# Mutating a minibinder against U-box domain-containing protein 4-like

The target was U-box domain-containing protein 4-like from Pentapetalae, possibly a single domain of it.

Target sequence: MEDNKMKIGRSGAIKPLVDLLGNGTPRGKKDAATALFNLSILHENKARIIQAGAVKYLVDLMDPATGMVDKAVAVLSNLATIPEGRAAIGQEVGIPLLVEVVELGSARGKENAAAALLQLCTNSNRFCNMVLQEGAVPPLVALSQSGTPRAREKAQALLSFFRNQRHGNAGRG

Starting binder: DDDDDDFDAFIDDDDDDDDGDSDDDRIRRFFKRLFRELASFLIENGKASEVPKQAKIMILMIKAFT

However plausible, all structures and binding effects described here were computed, not measured.

## Phe7 to Ile, Phe65 to Trp

The binder's Phe7, in helix 1, rested on the target's Ile41, and Phe65, in helix 3, lay against the target's Lys5, Asn38 and Leu39. Predicted binding was essentially unchanged, so the starting design stayed. Ile7 only grazed its partner, while Trp65 kept all three, suggesting that the larger ring fitted but added little.

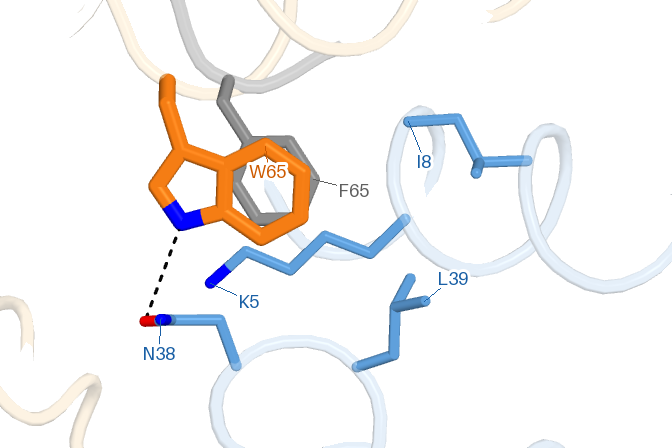
Phe65 to Trp, with the old side chain gray, the new one orange and target Lys5, Ile8, Asn38 and Leu39 blue. Only one of the repeated predictions is pictured each time, with dashes for its possible hydrogen bonds; the text goes by what most predictions agree on, which may be fewer bonds.

## Asp6 to Glu, Gln54 to Ala, Met61 to Pro

Asp6 brushed target Phe37 and Ile41, Gln54 touched target Pro16, and Met61 sat against target Ile8 and Leu39. The result was a large predicted loss. Glu6 reached Phe37, but Ala54 and Pro61 had no steady contacts, and two salt bridges disappeared. Proline lacks a backbone hydrogen bond donor and may have disrupted helix 3.

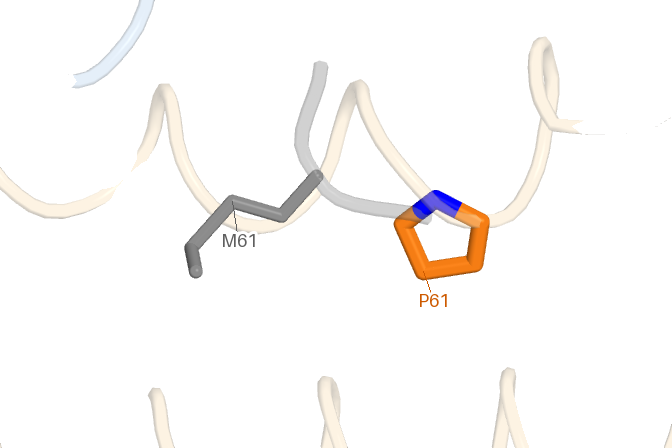
Met61 to Pro, with the old binder overlaid on the new pose and no target residue near enough to draw.

## Asp6 to Glu, Leu38 to Ala

Asp6 was only lightly engaged, whereas Leu38, in helix 2, covered the target's Pro16 and Leu20. This variant was predicted to bind far worse. Ala38 hardly reached Leu20, Glu6 skimmed target Ile41, and the same two salt bridges broke. Alanine probably left a hydrophobic patch uncovered, though Glu6 may have contributed.

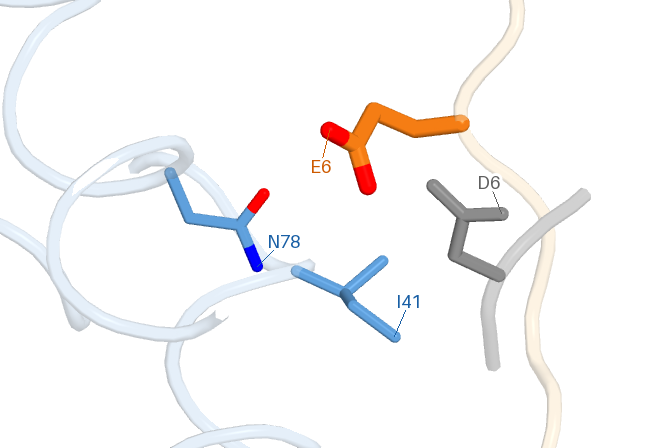
Asp6 to Glu near target Ile41 and Asn78, with the old binder overlaid on the new pose.

## Asp3 to Thr, Asp4 to Lys, Phe41 to Leu

Neither aspartate had a steady partner, while Phe41, in helix 2, spanned target Asp19, Leu20, Asn23 and Gly24. The mutations were predicted to diminish binding. Thr3 picked up target Phe37 and Ile41, Lys4 stayed free, and Leu41 lost Gly24. Leucine may have covered this surface less well than a broad ring.

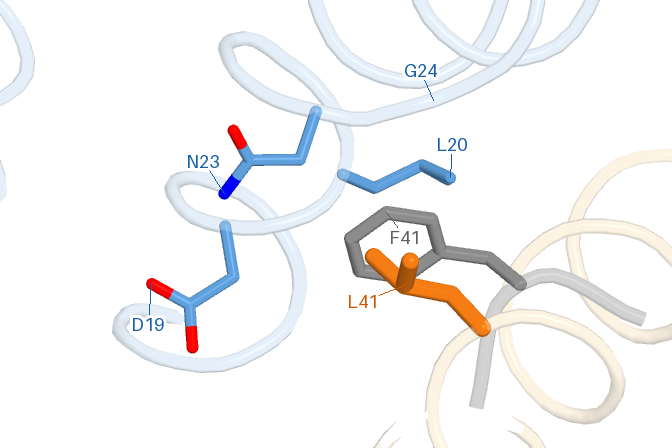
Phe41 to Leu beside target Asp19, Leu20, Asn23 and Gly24.

## Phe30 to Asn, Gln54 to Met, Met61 to Val

Phe30, in helix 2, lay across target Asp31, Thr34 and Ala35. Gln54 met target Pro16, and Met61 bridged target Ile8 and Leu39. Predicted binding fell sharply. Asn30 lost contact, Met54 shifted to target Ala13, and Val61 kept only Ile8. Shrinking two hydrophobic side chains was the likely cost.

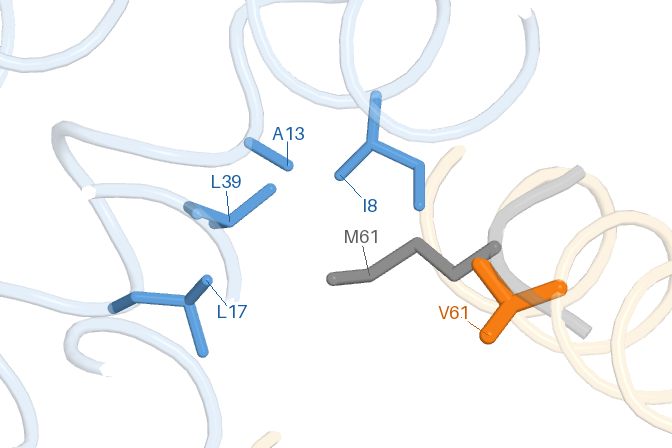
Met61 to Val among target Ile8, Ala13, Leu17 and Leu39.

## Ile11 to Val, Leu34 to Gln, Met61 to Gln

Ile11 grazed target Thr34 and Asn38, Leu34 reached from helix 2 to target Leu17 and Asp31, and Met61 touched target Ile8 and Leu39. A large predicted loss followed. The binder could not be placed reliably, so its new contacts were unknown. Polar glutamines plausibly suited these largely hydrophobic sites poorly.

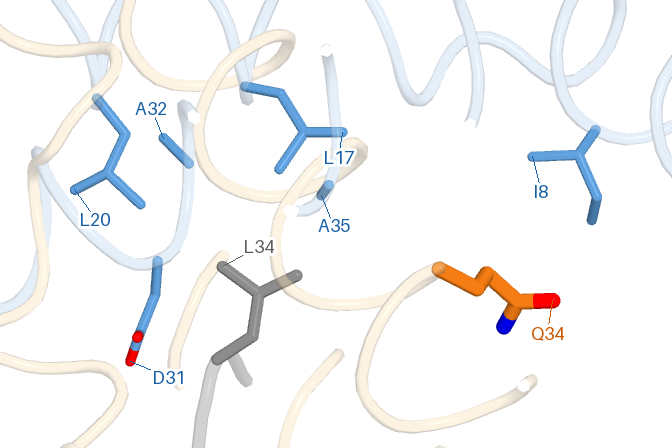
Leu34 to Gln, overlaid on the earlier pose, near target Leu17, Leu20, Asp31 and Ala35.

## Phe10 to Val, Leu34 to Gln, Phe65 to Tyr

Phe10, in helix 1, nestled among target Thr34, Phe37, Lys71, Ala74 and Arg108. Leu34 met target Leu17 and Asp31, and Phe65 met target Lys5, Asn38 and Leu39. Binding was predicted to be much worse, again without a trustworthy pose. Gln34, shared with the previous variant, was a natural suspect but was never tested alone.

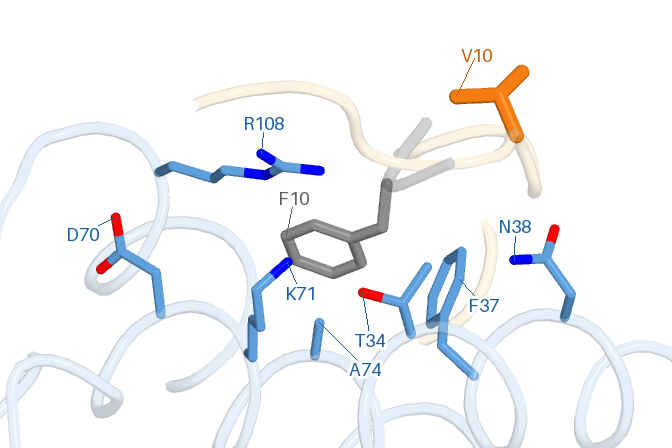
Phe10 to Val, overlaid on the earlier pose, near target Thr34, Phe37, Lys71 and Arg108.

## Asp14 to Ser, Arg33 to Tyr, Glu37 to Asn

Asp14 and Arg33 formed salt bridges with target Lys71 and Asp31, respectively. Glu37 hydrogen bonded to target Thr25 and lay along target Arg27 and Gly28. The variant was predicted to bind worse. Asn37 gained a hydrogen bond to Asp31, which apparently could not make up for losing both bridges.

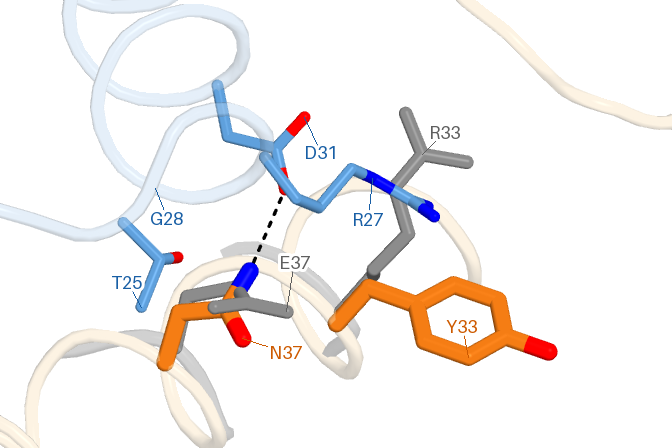
Glu37 to Asn and Arg33 to Tyr beside target Thr25, Arg27, Gly28 and Asp31.

## Asp6 to Tyr, Phe65 to Asn

Asp6 skimmed target Phe37 and Ile41, while Phe65 leaned on target Lys5, Asn38 and Leu39. The pair was predicted to boost binding, and this became the best design so far, with both mutations carried forward.

Tyr6 settled against target Phe37, Arg108 and Asn112 and hydrogen bonded to target Glu111. Asn65 traded packing for a hydrogen bond to Asn38. Tyrosine's ring and hydroxyl seemed suited to a partly aromatic, partly polar patch, although either mutation could have supplied the gain.

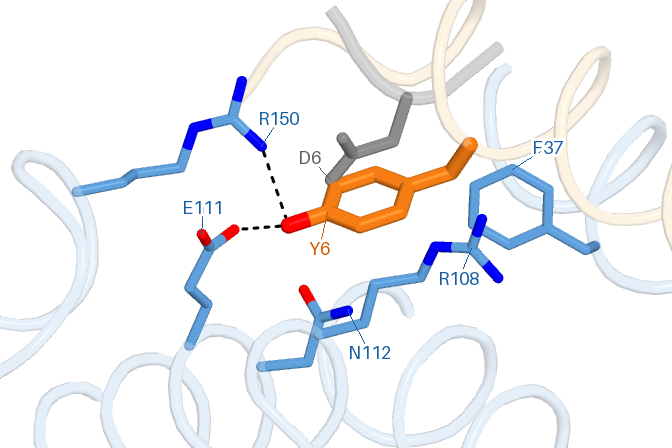
Asp6 to Tyr near target Phe37, Arg108, Glu111 and Asn112, with the old binder overlaid on the new pose.

## Met61 to Leu, Asn65 to Leu

In the best design so far, Met61 touched target Leu39 and Asn65 bonded to target Asn38. The two leucines brought a predicted loss. Leu61 contacted target Ile8 instead, and Leu65 found no steady partner. Leucine's side chain cannot hydrogen bond, which may explain part of the cost.

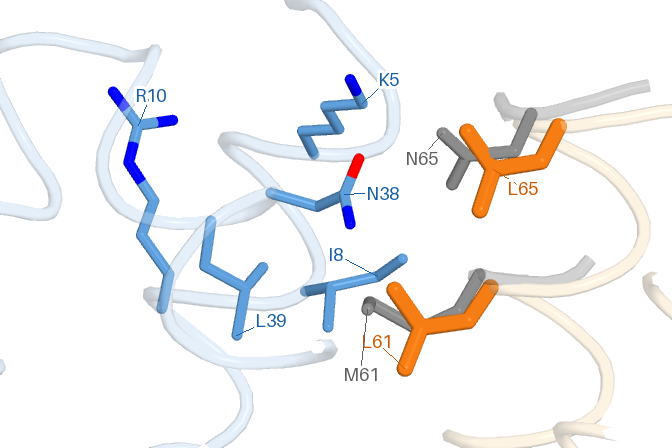
Met61 to Leu and Asn65 to Leu near target Ile8, Asn38 and Leu39.

## Arg33 to Lys, Glu37 to Tyr

Arg33 paired with target Asp31 and rested on target Arg27, while Glu37 hydrogen bonded to target Thr25. Predicted binding dropped steeply. Tyr37 still lay along target Arg27 and Gly28, but both polar links were gone. Lys33 remained near Arg27, probably facing repulsion with no salt bridge to offset it.

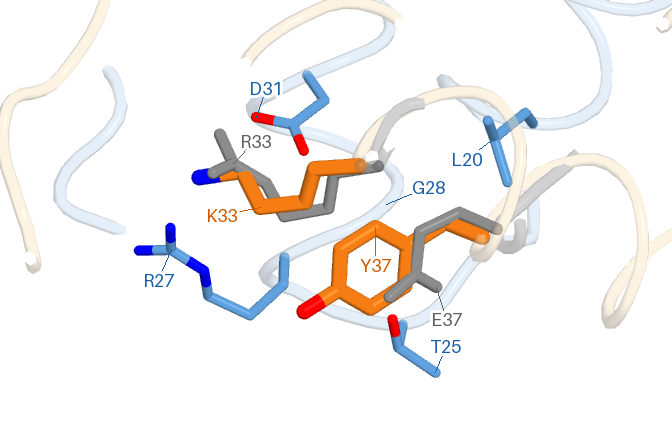
Glu37 to Tyr and Arg33 to Lys beside target Thr25, Arg27, Gly28 and Asp31.

## Phe10 to Leu, Asp13 to Gln, Asp23 to Val

Phe10 now touched target Phe37, Asp70, Lys71 and Ala74, Asp13 formed a salt bridge with target Arg108, and Asp23 had no steady partner. This variant was predicted to bind better and became the best design so far, passing on all three mutations.

Leu10 kept Phe37 and made a backbone hydrogen bond to Lys71, Gln13 made only glancing contacts, and Val23 stayed free. Meanwhile, the binder's Asp2 engaged target Arg108 and Arg150, and its Tyr6 reached Ala74. Helix 1 may have seated itself more favorably, but no single mutation could be credited.

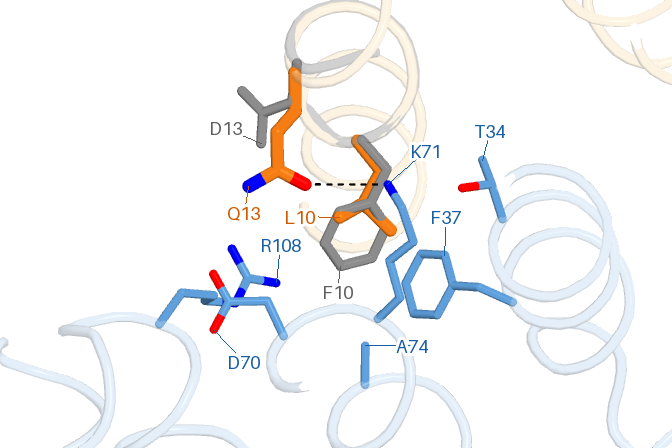
Phe10 to Leu and Asp13 to Gln near target Phe37, Asp70, Lys71 and Arg108.

## Gln54 to Met, Ile57 to Val

Gln54 bonded to the backbone of target Gly12 and touched target Pro16, while Ile57 sat on target Ser11 and Ala13. Predicted binding held about level, and neither mutation was kept. Met54 covered Ala13 and Pro16, and Val57 met target Ile8 and Ala13. New packing and a salt bridge elsewhere perhaps balanced the lost hydrogen bonding.

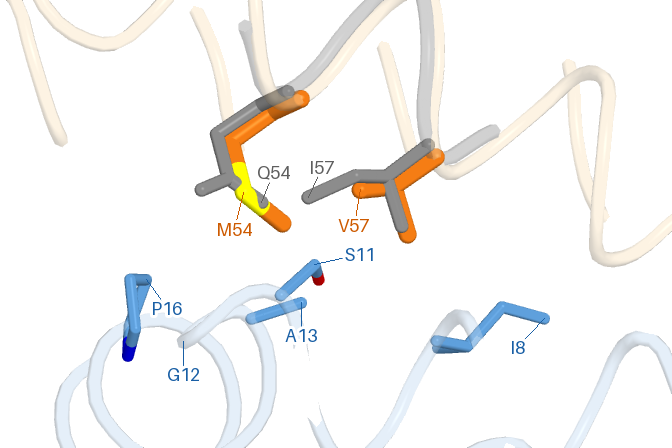
Ile57 to Val and Gln54 to Met beside target Ile8, Ser11, Gly12, Ala13 and Pro16.

## Asp21 to Leu, Gln54 to Met

Asp21 lay in a loop without steady target contact, and Gln54 engaged target Gly12 and Pro16. There was no appreciable predicted change, so the best design so far stood. Leu21 stayed free, and Met54 again covered target Ala13 and Pro16, suggesting that packing could stand in for the hydrogen bond here.

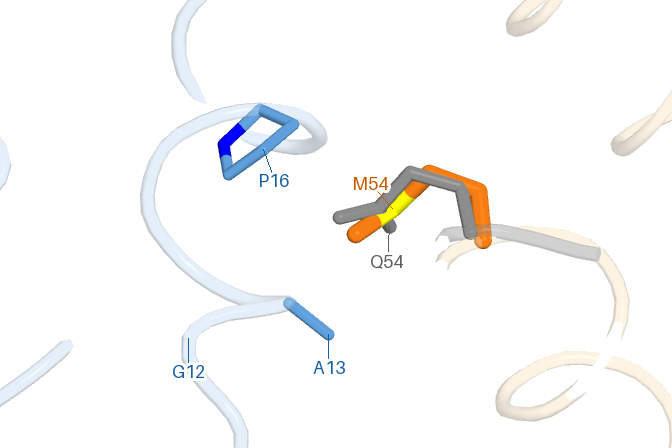
Gln54 to Met beside target Gly12, Ala13 and Pro16.

## Tyr6 to Arg, Phe7 to Leu, Asn65 to Ser

Tyr6 rested on target Phe37, Ala74 and Arg108, Phe7 on target Thr34, Phe37 and Asn38, and Asn65 bonded to that same Asn38. The outcome was a predicted loss. Arg6 and Ser65 made only faint contacts, and Leu7 kept just Asn38. Removing both rings probably loosened the grip on Phe37.

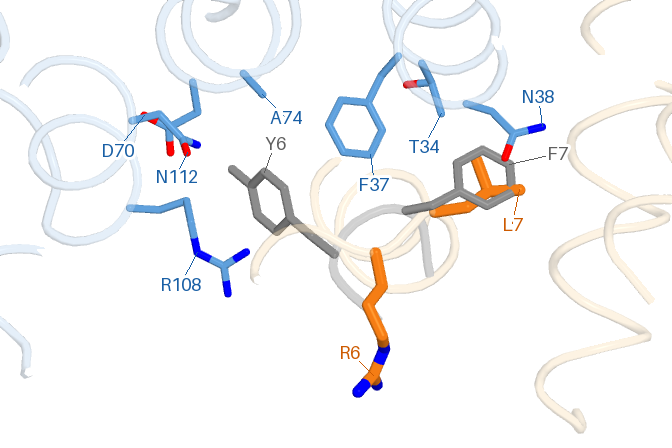
Tyr6 to Arg and Phe7 to Leu near target Thr34, Phe37, Asn38 and Arg108.

## Phe30 to Val, Met61 to Glu

Phe30 covered target Asp31, Thr34 and Ala35, and Met61 lay against target Ile8 and Leu39. The mutations were predicted to diminish binding greatly. Val30 scarcely reached Asp31, while Glu61 left its hydrophobic partners for a salt bridge with target Arg10. That charge pair apparently could not replace the packing lost at two sites.

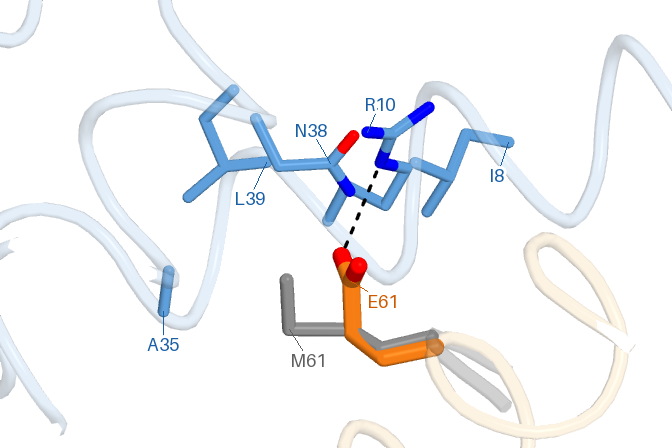
Met61 to Glu near target Ile8, Arg10 and Leu39.

## Asp3 to Glu, Leu10 to Val, Ala64 to Arg

Asp3 now leaned on target Phe37 and Ile41, Leu10 engaged target Phe37 and Lys71, and Ala64 touched target Asn4. Predicted binding weakened. Glu3 and Val10 kept little contact, Arg64 sat against the like-charged target Arg10, and the binder's Asp2 lost both its salt bridges. Repulsion and a looser helix 1 may both have mattered.

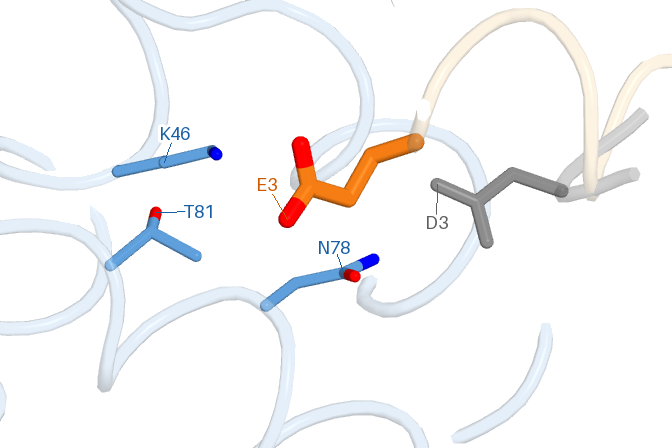
Asp3 to Glu near target Lys46, Asn78 and Thr81, with the old binder overlaid on the new pose.

## Asp19 to Glu, Asn65 to Tyr

The binder's Asp19, in a loop, had no steady partner, and Asn65 hydrogen bonded to target Asn38. This variant was predicted to bind worse. Yet Tyr65 kept a bond to Asn38 and added packing on target Lys5, while Glu19 stayed free. The contacts did not explain the loss.

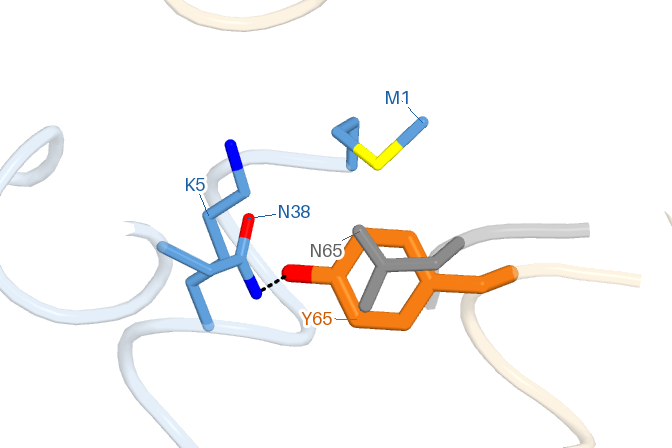
Asn65 to Tyr beside target Met1, Lys5 and Asn38.

## Asp3 to Asn, Ile11 to Phe, Thr66 to Asn

Asp3 touched target Phe37 and Ile41, Ile11 brushed target Thr34, and the terminal Thr66 had no steady contact. A predicted loss resulted. Asn3 only grazed target Asn112 and Arg150, and neither Phe11 nor Asn66 engaged. The binder's Asp2 lost its bridge to target Arg108, suggesting that helix 1 had shifted.

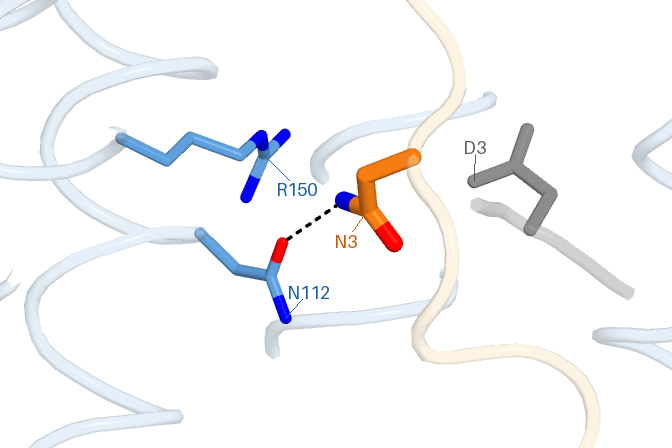
Asp3 to Asn near target Asn112 and Arg150, with the old binder overlaid on the new pose.

## The final design and what the predictions favored

The best design overall carried Asp6 to Tyr, Phe10 to Leu, Asp13 to Gln, Asp23 to Val and Phe65 to Asn. It was predicted to bind better than the start, with a confidently modelled interface.

Final binder: DDDDDYFDALIDQDDDDDDGDSVDDRIRRFFKRLFRELASFLIENGKASEVPKQAKIMILMIKANT

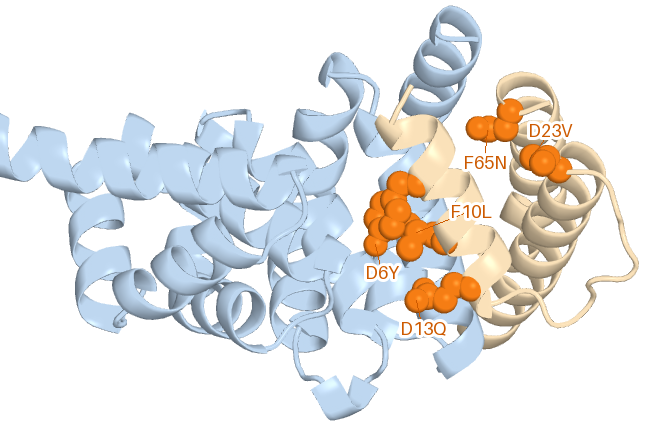
The final complex, with the target pale blue, the binder pale orange and the mutated side chains as orange spheres.

Because mutations always came in groups, the preferences at individual positions are inferences. The predictions favored a substantial hydrophobic center: Phe30 over target Thr34 and Ala35, Leu34 on target Leu17, Leu38 and Phe41 around target Leu20, and Met61 against target Ile8 and Leu39. In helix 1, they favored Tyr6, Phe7 and Leu10 gathered around target Phe37.

Around that center, they favored matched polar partners: Asp2 with target Arg108 and Arg150, Asp14 with target Lys71, Arg33 with target Asp31, Glu37 beside target Arg27, and Asn65 with target Asn38. Binder position 54 accepted glutamine or methionine.

The predictions argued against small or polar residues in the hydrophobic center, proline in helix 3, and new positive side chains facing the target's arginines without an acidic partner.